The most distinctive residue of this site is an arginine, a long, positively charged side chain on a helix of the target, just ahead of a loop rich in glycine. Charge of that kind invites acidic partners, while the loop and the helix after it offer small, nonpolar and backbone surfaces. The target is an NAD(P)-dependent oxidoreductase from *Streptomyces anulatus*, and the binder is a small helical protein of 94 residues. Structures and outcomes alike were computed by a structural model, never measured; they are likely, but unverified.

Target sequence: MERARPVLAAIGDPERLRHCGPVGSGLVVKLLNNYLVAVNAAASGEALALAREAGVDVRTAIEAVVSGGGGTNAQLANLYPNRVLAGDFEAGFKLGYMVKDLRHAFDRAAELGVESPLGRAAGARMDGAAERYGTEVDFGSVSRLSGW
Starting binder sequence: MKMTLEEFAEKLKTPEVIAAYNRALDTPTDADYSEWIELVNDAIDEFAEANGLSDKVTAQFYEAAQLAWAFSNTPEEMTEKLVAGVEQVLEENR

A model of the two together, with the target as the first chain:
């Protein structure tokens, strides 16, 4: 970010300097974060179900991927072993909030001409979980659709 | 410091700031978000000026405000995360 100058007329648009970048940067970061969280939560549930049906110890599979590979993410590393596998679906982040945030992300993506097929697939899973388990449960309840 | 973190936090708890946050949360348009962040950045500017802080430090506070929005879902969480972010920037720039 360029530093502010002593004379306002020499700076151009002071609001731009003050915001440290484009208007709405934090707005987009929130949408980006929740998009990725949703995809990772849904995908981790499916991947862990694959491991389970192949006869692999699920906690061992998690540890292997988290410690050794590019497949790790916060949902796999934290949500599943600490909450989902413990049967804890009480809200840390309500499923209804995730559904709403994903709709905003998809609306923004469409506005910008960005396709979001992976996000929409995860969103459909979140919608299904909300229909089945209600909106007041944790968003990790999406895992139950994969048998968790 | 001439303005404390606690006094800074109180500037974020006014009805105007809370209402702007909630409008942006409910309908996250560029205009509503800009309205909220302008109010927050005004409070940041007052805090930075009161404490004689550099433009470099102040710019990091603006970034903290963006992150406080990104990782909050209530006005209270927004205030807590922003104050924590401001405190962290101050610590890193001692």
């Amino acid at each position: 970010m360029e530093r502010a100058r002593p004379v306002l007329a020499a700076i151009g648009d002071p609001e731009r300097l003050r915001h440290c970048g484009p208007v709405g940067s934090g707005l987009v970061v929130k949408l980006l974060n929740n998009y990725l969280v949703a995809v990772n939560a849904a995908a981790s549930g499916e991947a862990l179900a694959l491991a389970r049906e192949a006869g692999v110890d699920v906690r061992t599979a998690i540890e292997a991927v988290v410690s050794g590979g590019g497949g790790t993410n916060a949902q796999l590393a934290n949500l599943y072993p600490n909450r989902v596998l413990a049967g804890d679906f009480e809200a840390g982040f309500k499923l209804g909030y995730m559904v709403k945030d994903l709709r905003h992300a998809f609306d923004r993506a469409a506005e910008l001409g960005v396709e979001s097929p992976l996000g929409r697939a995860a969103g459909a899973r979140m919608d299904g979980a909300a229909e089945r388990y209600g909106t007041e449960v944790d968003f990790g309840s999406v895992s139950r659709l994969s048998g968790w | 410091m001439k303005m404390t973190l606690e006094e800074f936090a109180e500037k974020l708890k006014t009805p105007e700031v809370i209402a702007a946050y909630n409008r942006a949360l409910d309908t996250p348009t560029d205009a509503d978000y800009s309205e909220w962040i302008e109010l927050v950045n005004d409070a940041i500017d007052e805090f930075a000026e009161a404490n004689g802080l550099s433009d470099k430090v102040t710019a990091q506070f603006y970034e903290a405000a963006q992150l406080a929005w990104a990782f909050s879902n209530t006005p209270e969480e927004m205030t807590e995360k922003l104050v924590a972010g401001v405190e962290q920037v101050l610590e890193e720039n001692r």

The arginine is Arg18 of the target. In the starting model, the binder's Asp42 and Asp45, on its third helix, formed salt bridges with it, and Tyr62, on the fourth helix, lay against it. Further along the fourth helix, the binder's Gln66, Trp69, Ala70 and Phe71 covered the target from Gly26 to Asn33. On the other side, the binder's Pro28 touched target His104, Asp30 paired with target Arg108, and Tyr33 rested on Gly24, Gly26 and Leu27.

The first candidate carried W69Y, on the binder's fourth helix. Computed binding went up, and the substitution was carried forward. Trp69 had covered the target's Gly26, Leu27 and Lys30, with its backbone hydrogen-bonded to Lys30. Tyr69 kept every one of those contacts. Tyrosine is smaller than tryptophan and still aromatic, so it suited the same surface, but the contacts themselves don't explain the gain.

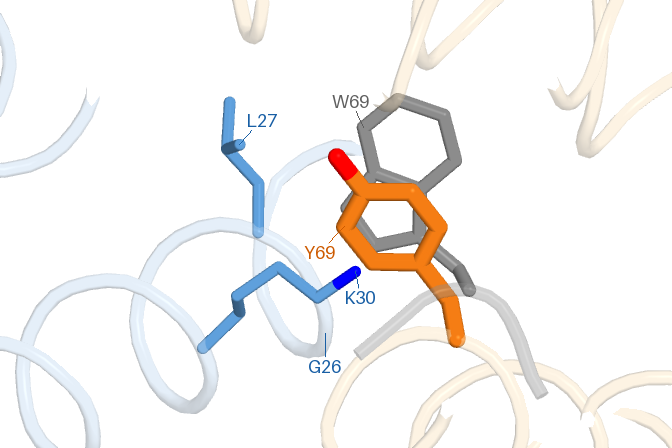
Close-up of W69Y, with the old side chain in gray, the new one in orange, and the target's Gly26, Leu27 and Lys30 in blue. Dashes in these pictures mark polar contacts in a single prediction; the description keeps to bonds found in a majority of the models.

Next came Q66P, one helical turn before Tyr69. The result was a predicted loss, and the working design stayed as it was. The side chain of Gln66 had hydrogen-bonded to the backbone of the target's Ser25 and Gly26 and lain against both. Pro66 kept only a slight touch on Gly26. Proline cannot make that polar contact and also fits poorly inside a helix; either could have contributed.

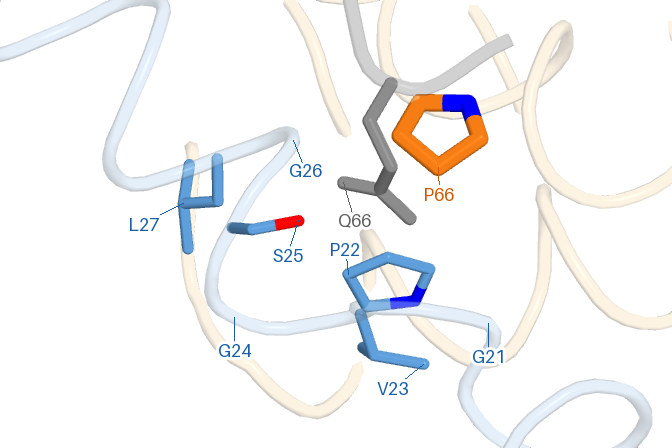
Close-up of Q66P beside the target's Gly21, Pro22, Val23, Gly24, Ser25, Gly26 and Leu27.

D30A changed the start of the binder's third helix. Predicted affinity decreased, so Asp30 was kept. Its negative charge had formed a salt bridge with the target's Arg108. Ala30, short and uncharged, only brushed target Leu27. The likely reason is the lost charge pairing, which left Arg108 without its acidic partner.

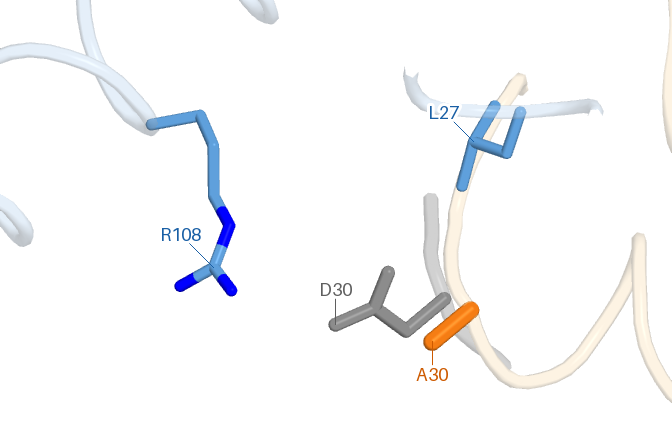
Close-up of D30A, with the target's Leu27 and Arg108.

A70W put the largest natural side chain in place of one of the smallest, on the binder's fourth helix. This brought a large predicted loss, and the substitution was dropped. Ala70 had fitted against the target's Gly26, Val29 and Lys30. With Trp70, the model could no longer place the binder on the target with any confidence, so there were no new contacts to read. Sheer size is the probable cause, since the alanine already sat close to the target.

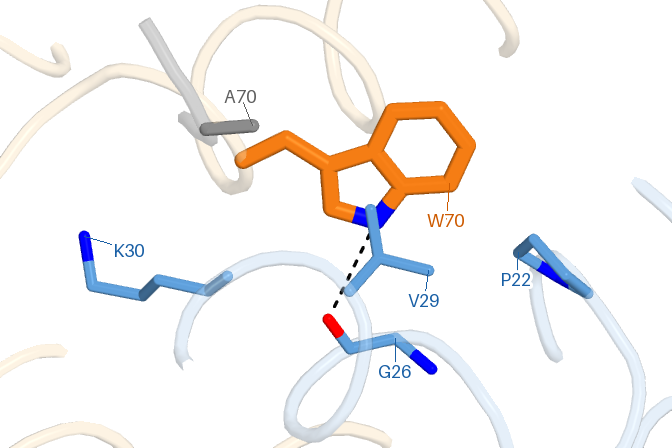
Close-up of A70W near the target's Pro22, Gly26, Val29 and Lys30.

D26G fell on the binder's second helix. Computed binding went down, and Asp26 stayed. Both Asp26 and Gly26 made only light contact with the target's Tyr97 and Lys100, while the binder's Glu38 newly reached target His19. That extra contact did not rescue the candidate. One plausible reason is the loss of a negative charge near the positively charged Lys100.

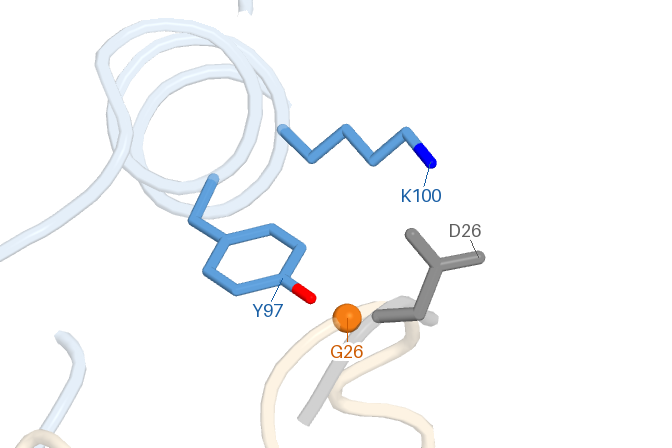
Close-up of D26G, with the target's Tyr97 and Lys100.

D55N removed a charge at the beginning of the binder's fourth helix. Predicted affinity was essentially unchanged, and the working design was retained. Neither Asp55 nor Asn55 held a steady contact with the target, which fits the flat result: a change of charge here had no settled partner to gain or lose.

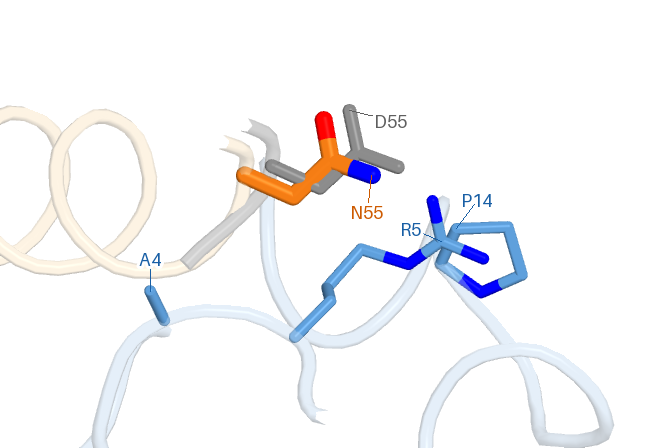
Close-up of D55N, with the nearby target residues Ala4, Arg5 and Pro14.

D55L tried a nonpolar side chain at the same position. Again the prediction barely moved, and Asp55 remained. Leu55 found no steady target contact either. Charged, polar or greasy, the side chain at 55 appears to sit too far from the target's surface to matter much.

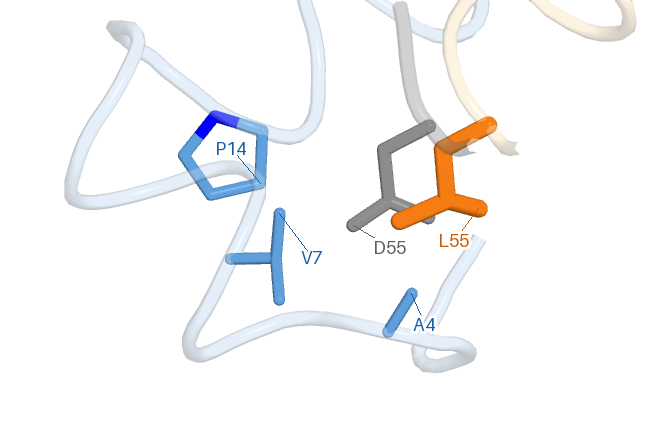
Close-up of D55L, with the nearby target residues Ala4, Val7 and Pro14.

N41S lay on the binder's third helix, close to Arg18. It gave a predicted loss and was not kept. Asn41 had just grazed the target's Arg18, whereas Ser41 rested on it more fully, and the binder's Leu25 gained contact with target Tyr97. On contacts alone this candidate should not have suffered, so the contacts leave the loss unexplained.

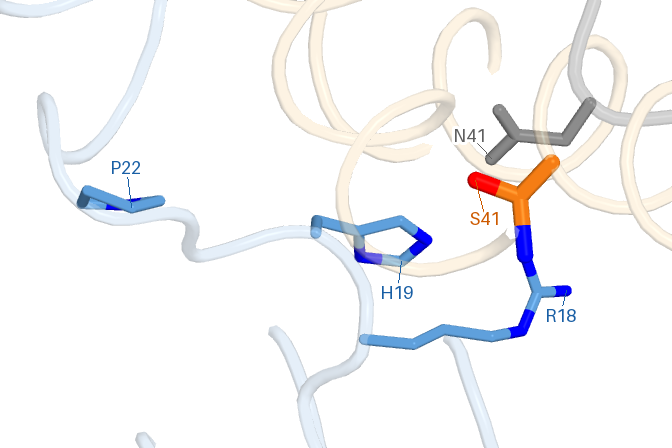
Close-up of N41S beside the target's Arg18, His19 and Pro22.

N41E placed a negative charge at that position. Computed binding stayed level, and Asn41 was retained. Glu41 lay against the target's Arg18 and formed a salt bridge with it, but the binder as a whole also shifted on the target. Arg18 already had Asp42 and Asp45 as partners, so a third acid may have added little.

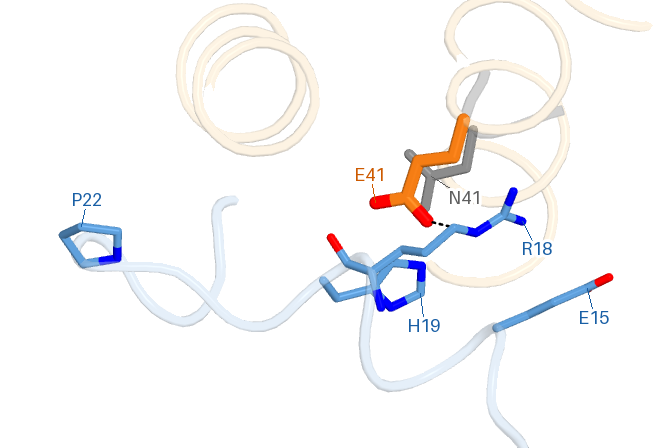
Close-up of N41E beside the target's Glu15, Arg18, His19 and Pro22.

Q66A returned to the position where proline had been tried. This time there was no clear change in predicted affinity, and Gln66 stayed. Ala66 gave up the hydrogen bonds to the backbone of the target's Ser25 and Gly26, leaving light touches on Cys20, Val23, Gly24 and Gly26. Since alanine lost the same polar contact without a penalty, that loss alone doesn't account for the proline result. Proline's poor fit in a helix is the likelier culprit.

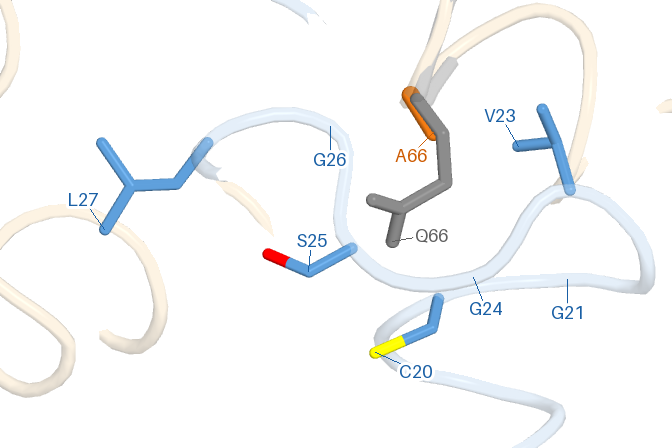
Close-up of Q66A beside the target's Cys20, Gly21, Val23, Gly24, Ser25, Gly26 and Leu27.

Y62W enlarged an aromatic side chain on the binder's fourth helix. The prediction held steady, and Tyr62 was kept. Tyr62 had lain against the target's Arg18; Trp62 covered Arg18 and also reached Arg5 and Leu17. Both rings are flat and aromatic, able to lie along an arginine, and the wider reach of tryptophan brought no computed advantage.

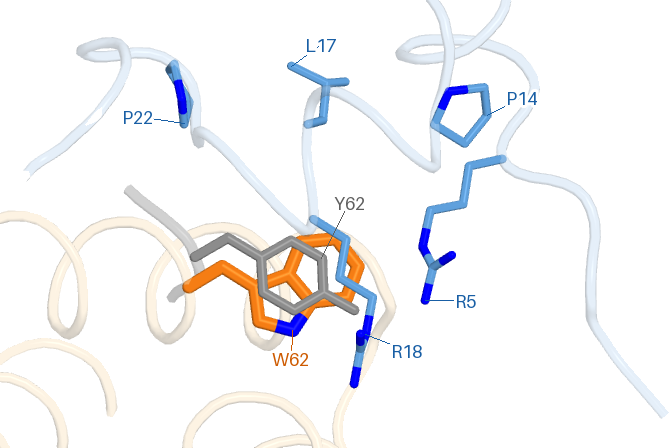
Close-up of Y62W, with the target's Arg5, Pro14, Leu17, Arg18 and Pro22.

P28M altered the loop between the binder's second and third helices. Computed binding went up, and Met28 joined Tyr69 in the working design. Pro28 had touched only the target's His104. Met28 spread over Leu27, Lys30, Leu31, Asp101 and His104, and the backbones of the binder's Asp26 and Thr27 gained hydrogen bonds to His104. A longer, nonpolar side chain probably covered this patch better than the compact proline.

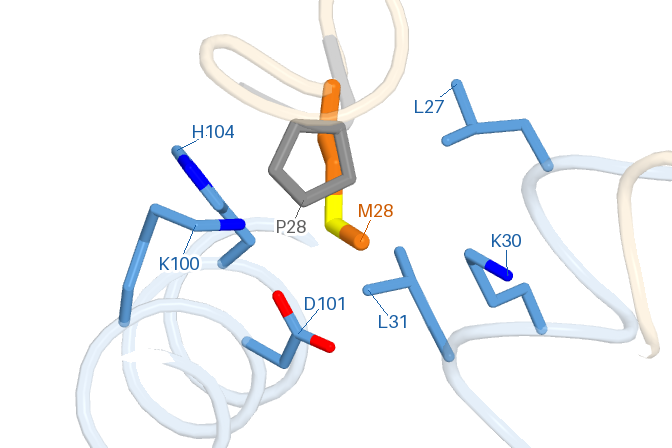
Close-up of P28M, with the target's Leu27, Lys30, Leu31, Lys100, Asp101 and His104.

M28K then tested a charged side chain of similar length at the same place. Predicted affinity decreased, and Met28 was kept. Lys28 formed a salt bridge with the target's Asp101 and still touched Leu27, Lys30 and His104, but lost Leu31. Nearby, the binder's Asp26 exchanged its backbone hydrogen bond to His104 for a backbone hydrogen bond and a salt bridge to Lys100. Leu25 lost its own backbone bond to Lys100, and Ala59 its contact with Leu17. A likely drawback is the positive charge set beside target Lys30, which the new salt bridge did not make up for.

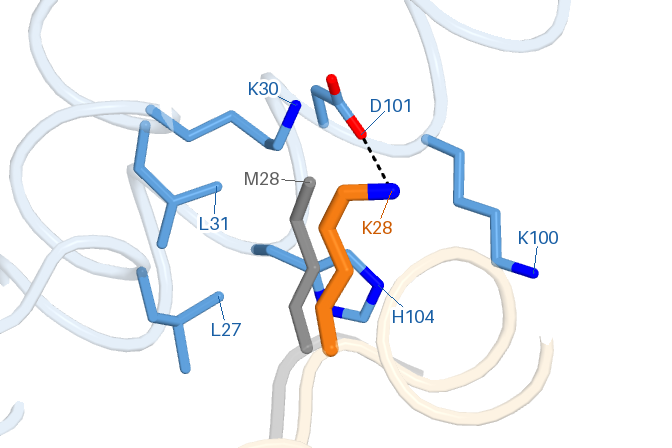
Close-up of M28K, with the target's Leu27, Lys30, Leu31, Lys100, Asp101 and His104.

L25F changed the binder's second helix. There was no meaningful predicted gain or loss, so Leu25 stayed. Leu25 had rested on the target's Lys30; Phe25 turned to Phe93 and Tyr97 instead, and the backbone hydrogen bond to Lys100 survived. Elsewhere, the binder lost Asp26's bond to His104, Ala59's contact with Leu17 and Leu67's with Val23. The new aromatic contacts may have offset those losses.

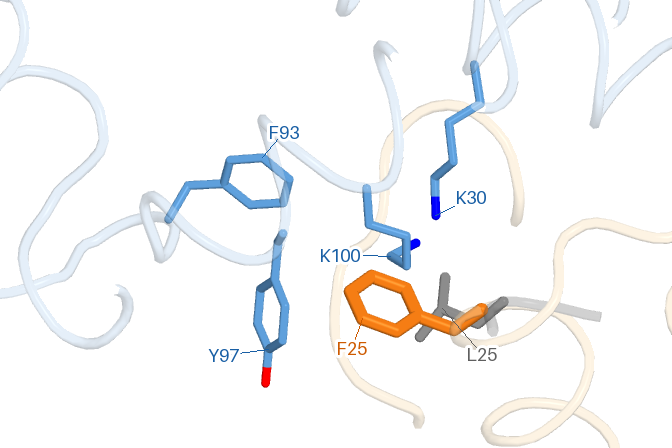
Close-up of L25F, with the target's Lys30, Phe93, Tyr97 and Lys100.

I37Q introduced a polar side chain on the binder's third helix. Predicted affinity was about the same, and Ile37 remained. Ile37 had only skimmed the target's Arg18, while the side chain of Gln37 hydrogen-bonded to that residue's backbone. A single polar contact at the edge of this strongly charged spot seems to have counted for little.

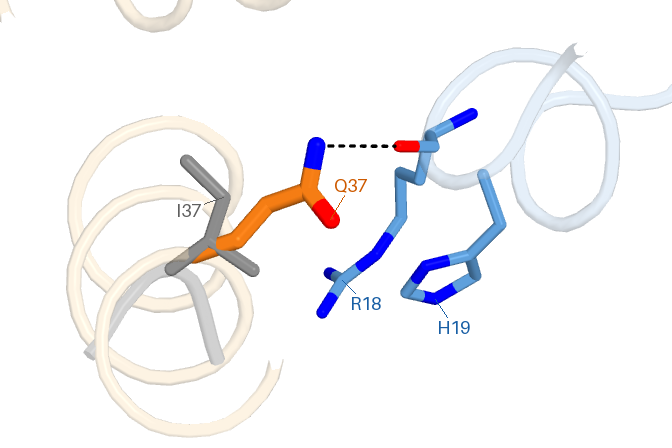
Close-up of I37Q beside the target's Arg18 and His19.

I37T put a smaller, polar side chain there. Computed binding was once more much the same, and the working design did not change. Thr37 lay against the target's His19 rather than Arg18. The binder also lost Asp26's backbone bond to His104 and the contacts of Ala59 and Tyr62 with Leu17. Why those losses cost nothing is not clear from the contacts.

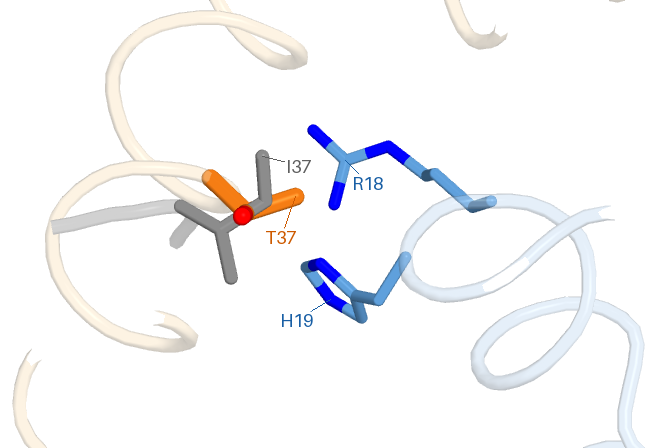
Close-up of I37T beside the target's Arg18 and His19.

The best design overall therefore carried W69Y + P28M, and its predicted gain over the starting binder was large.

Final binder sequence: MKMTLEEFAEKLKTPEVIAAYNRALDTMTDADYSEWIELVNDAIDEFAEANGLSDKVTAQFYEAAQLAYAFSNTPEEMTEKLVAGVEQVLEENR

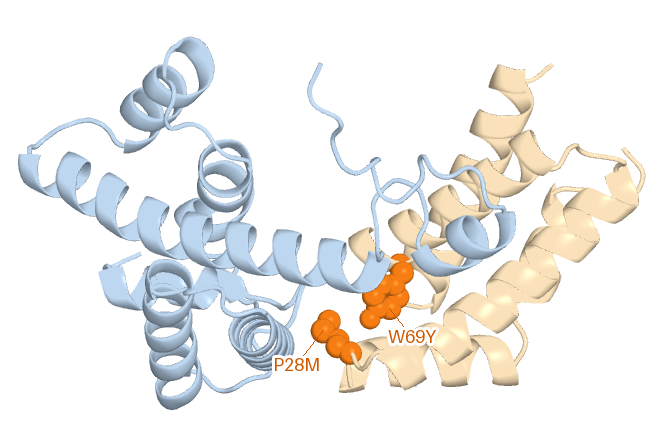
The whole final complex, with the target in pale blue, the binder in pale orange, and the side chains that differ from the start shown as orange spheres.

For this target, the predictions favored a binder that met each patch with matching chemistry. Around the target's Arg18, the final model kept acids at 42 and 45 and an aromatic side chain at 62, where tyrosine and tryptophan did equally well. Neither acid was itself tested, so their value is inferred from their salt bridges. An acid at 30, facing Arg108, had direct support, because alanine there was predicted to weaken binding. Asp26, near Lys100, was also better kept than replaced by glycine.

Over Gly26, Leu27 and Lys30, the predictions favored tyrosine at 69 over tryptophan, and a small residue at 70, where tryptophan was the most damaging substitution of all. At 28, a long, nonpolar methionine did better than either proline or lysine. Position 66 tolerated glutamine or alanine, but not proline, which is best kept out of that helix. Positions 25, 37 and 55 were forgiving of the changes tried. Position 41 accepted glutamate but not serine, for reasons the contacts don't show. More contacts did not reliably mean stronger predicted binding: several candidates gained them and stood still, or fell back.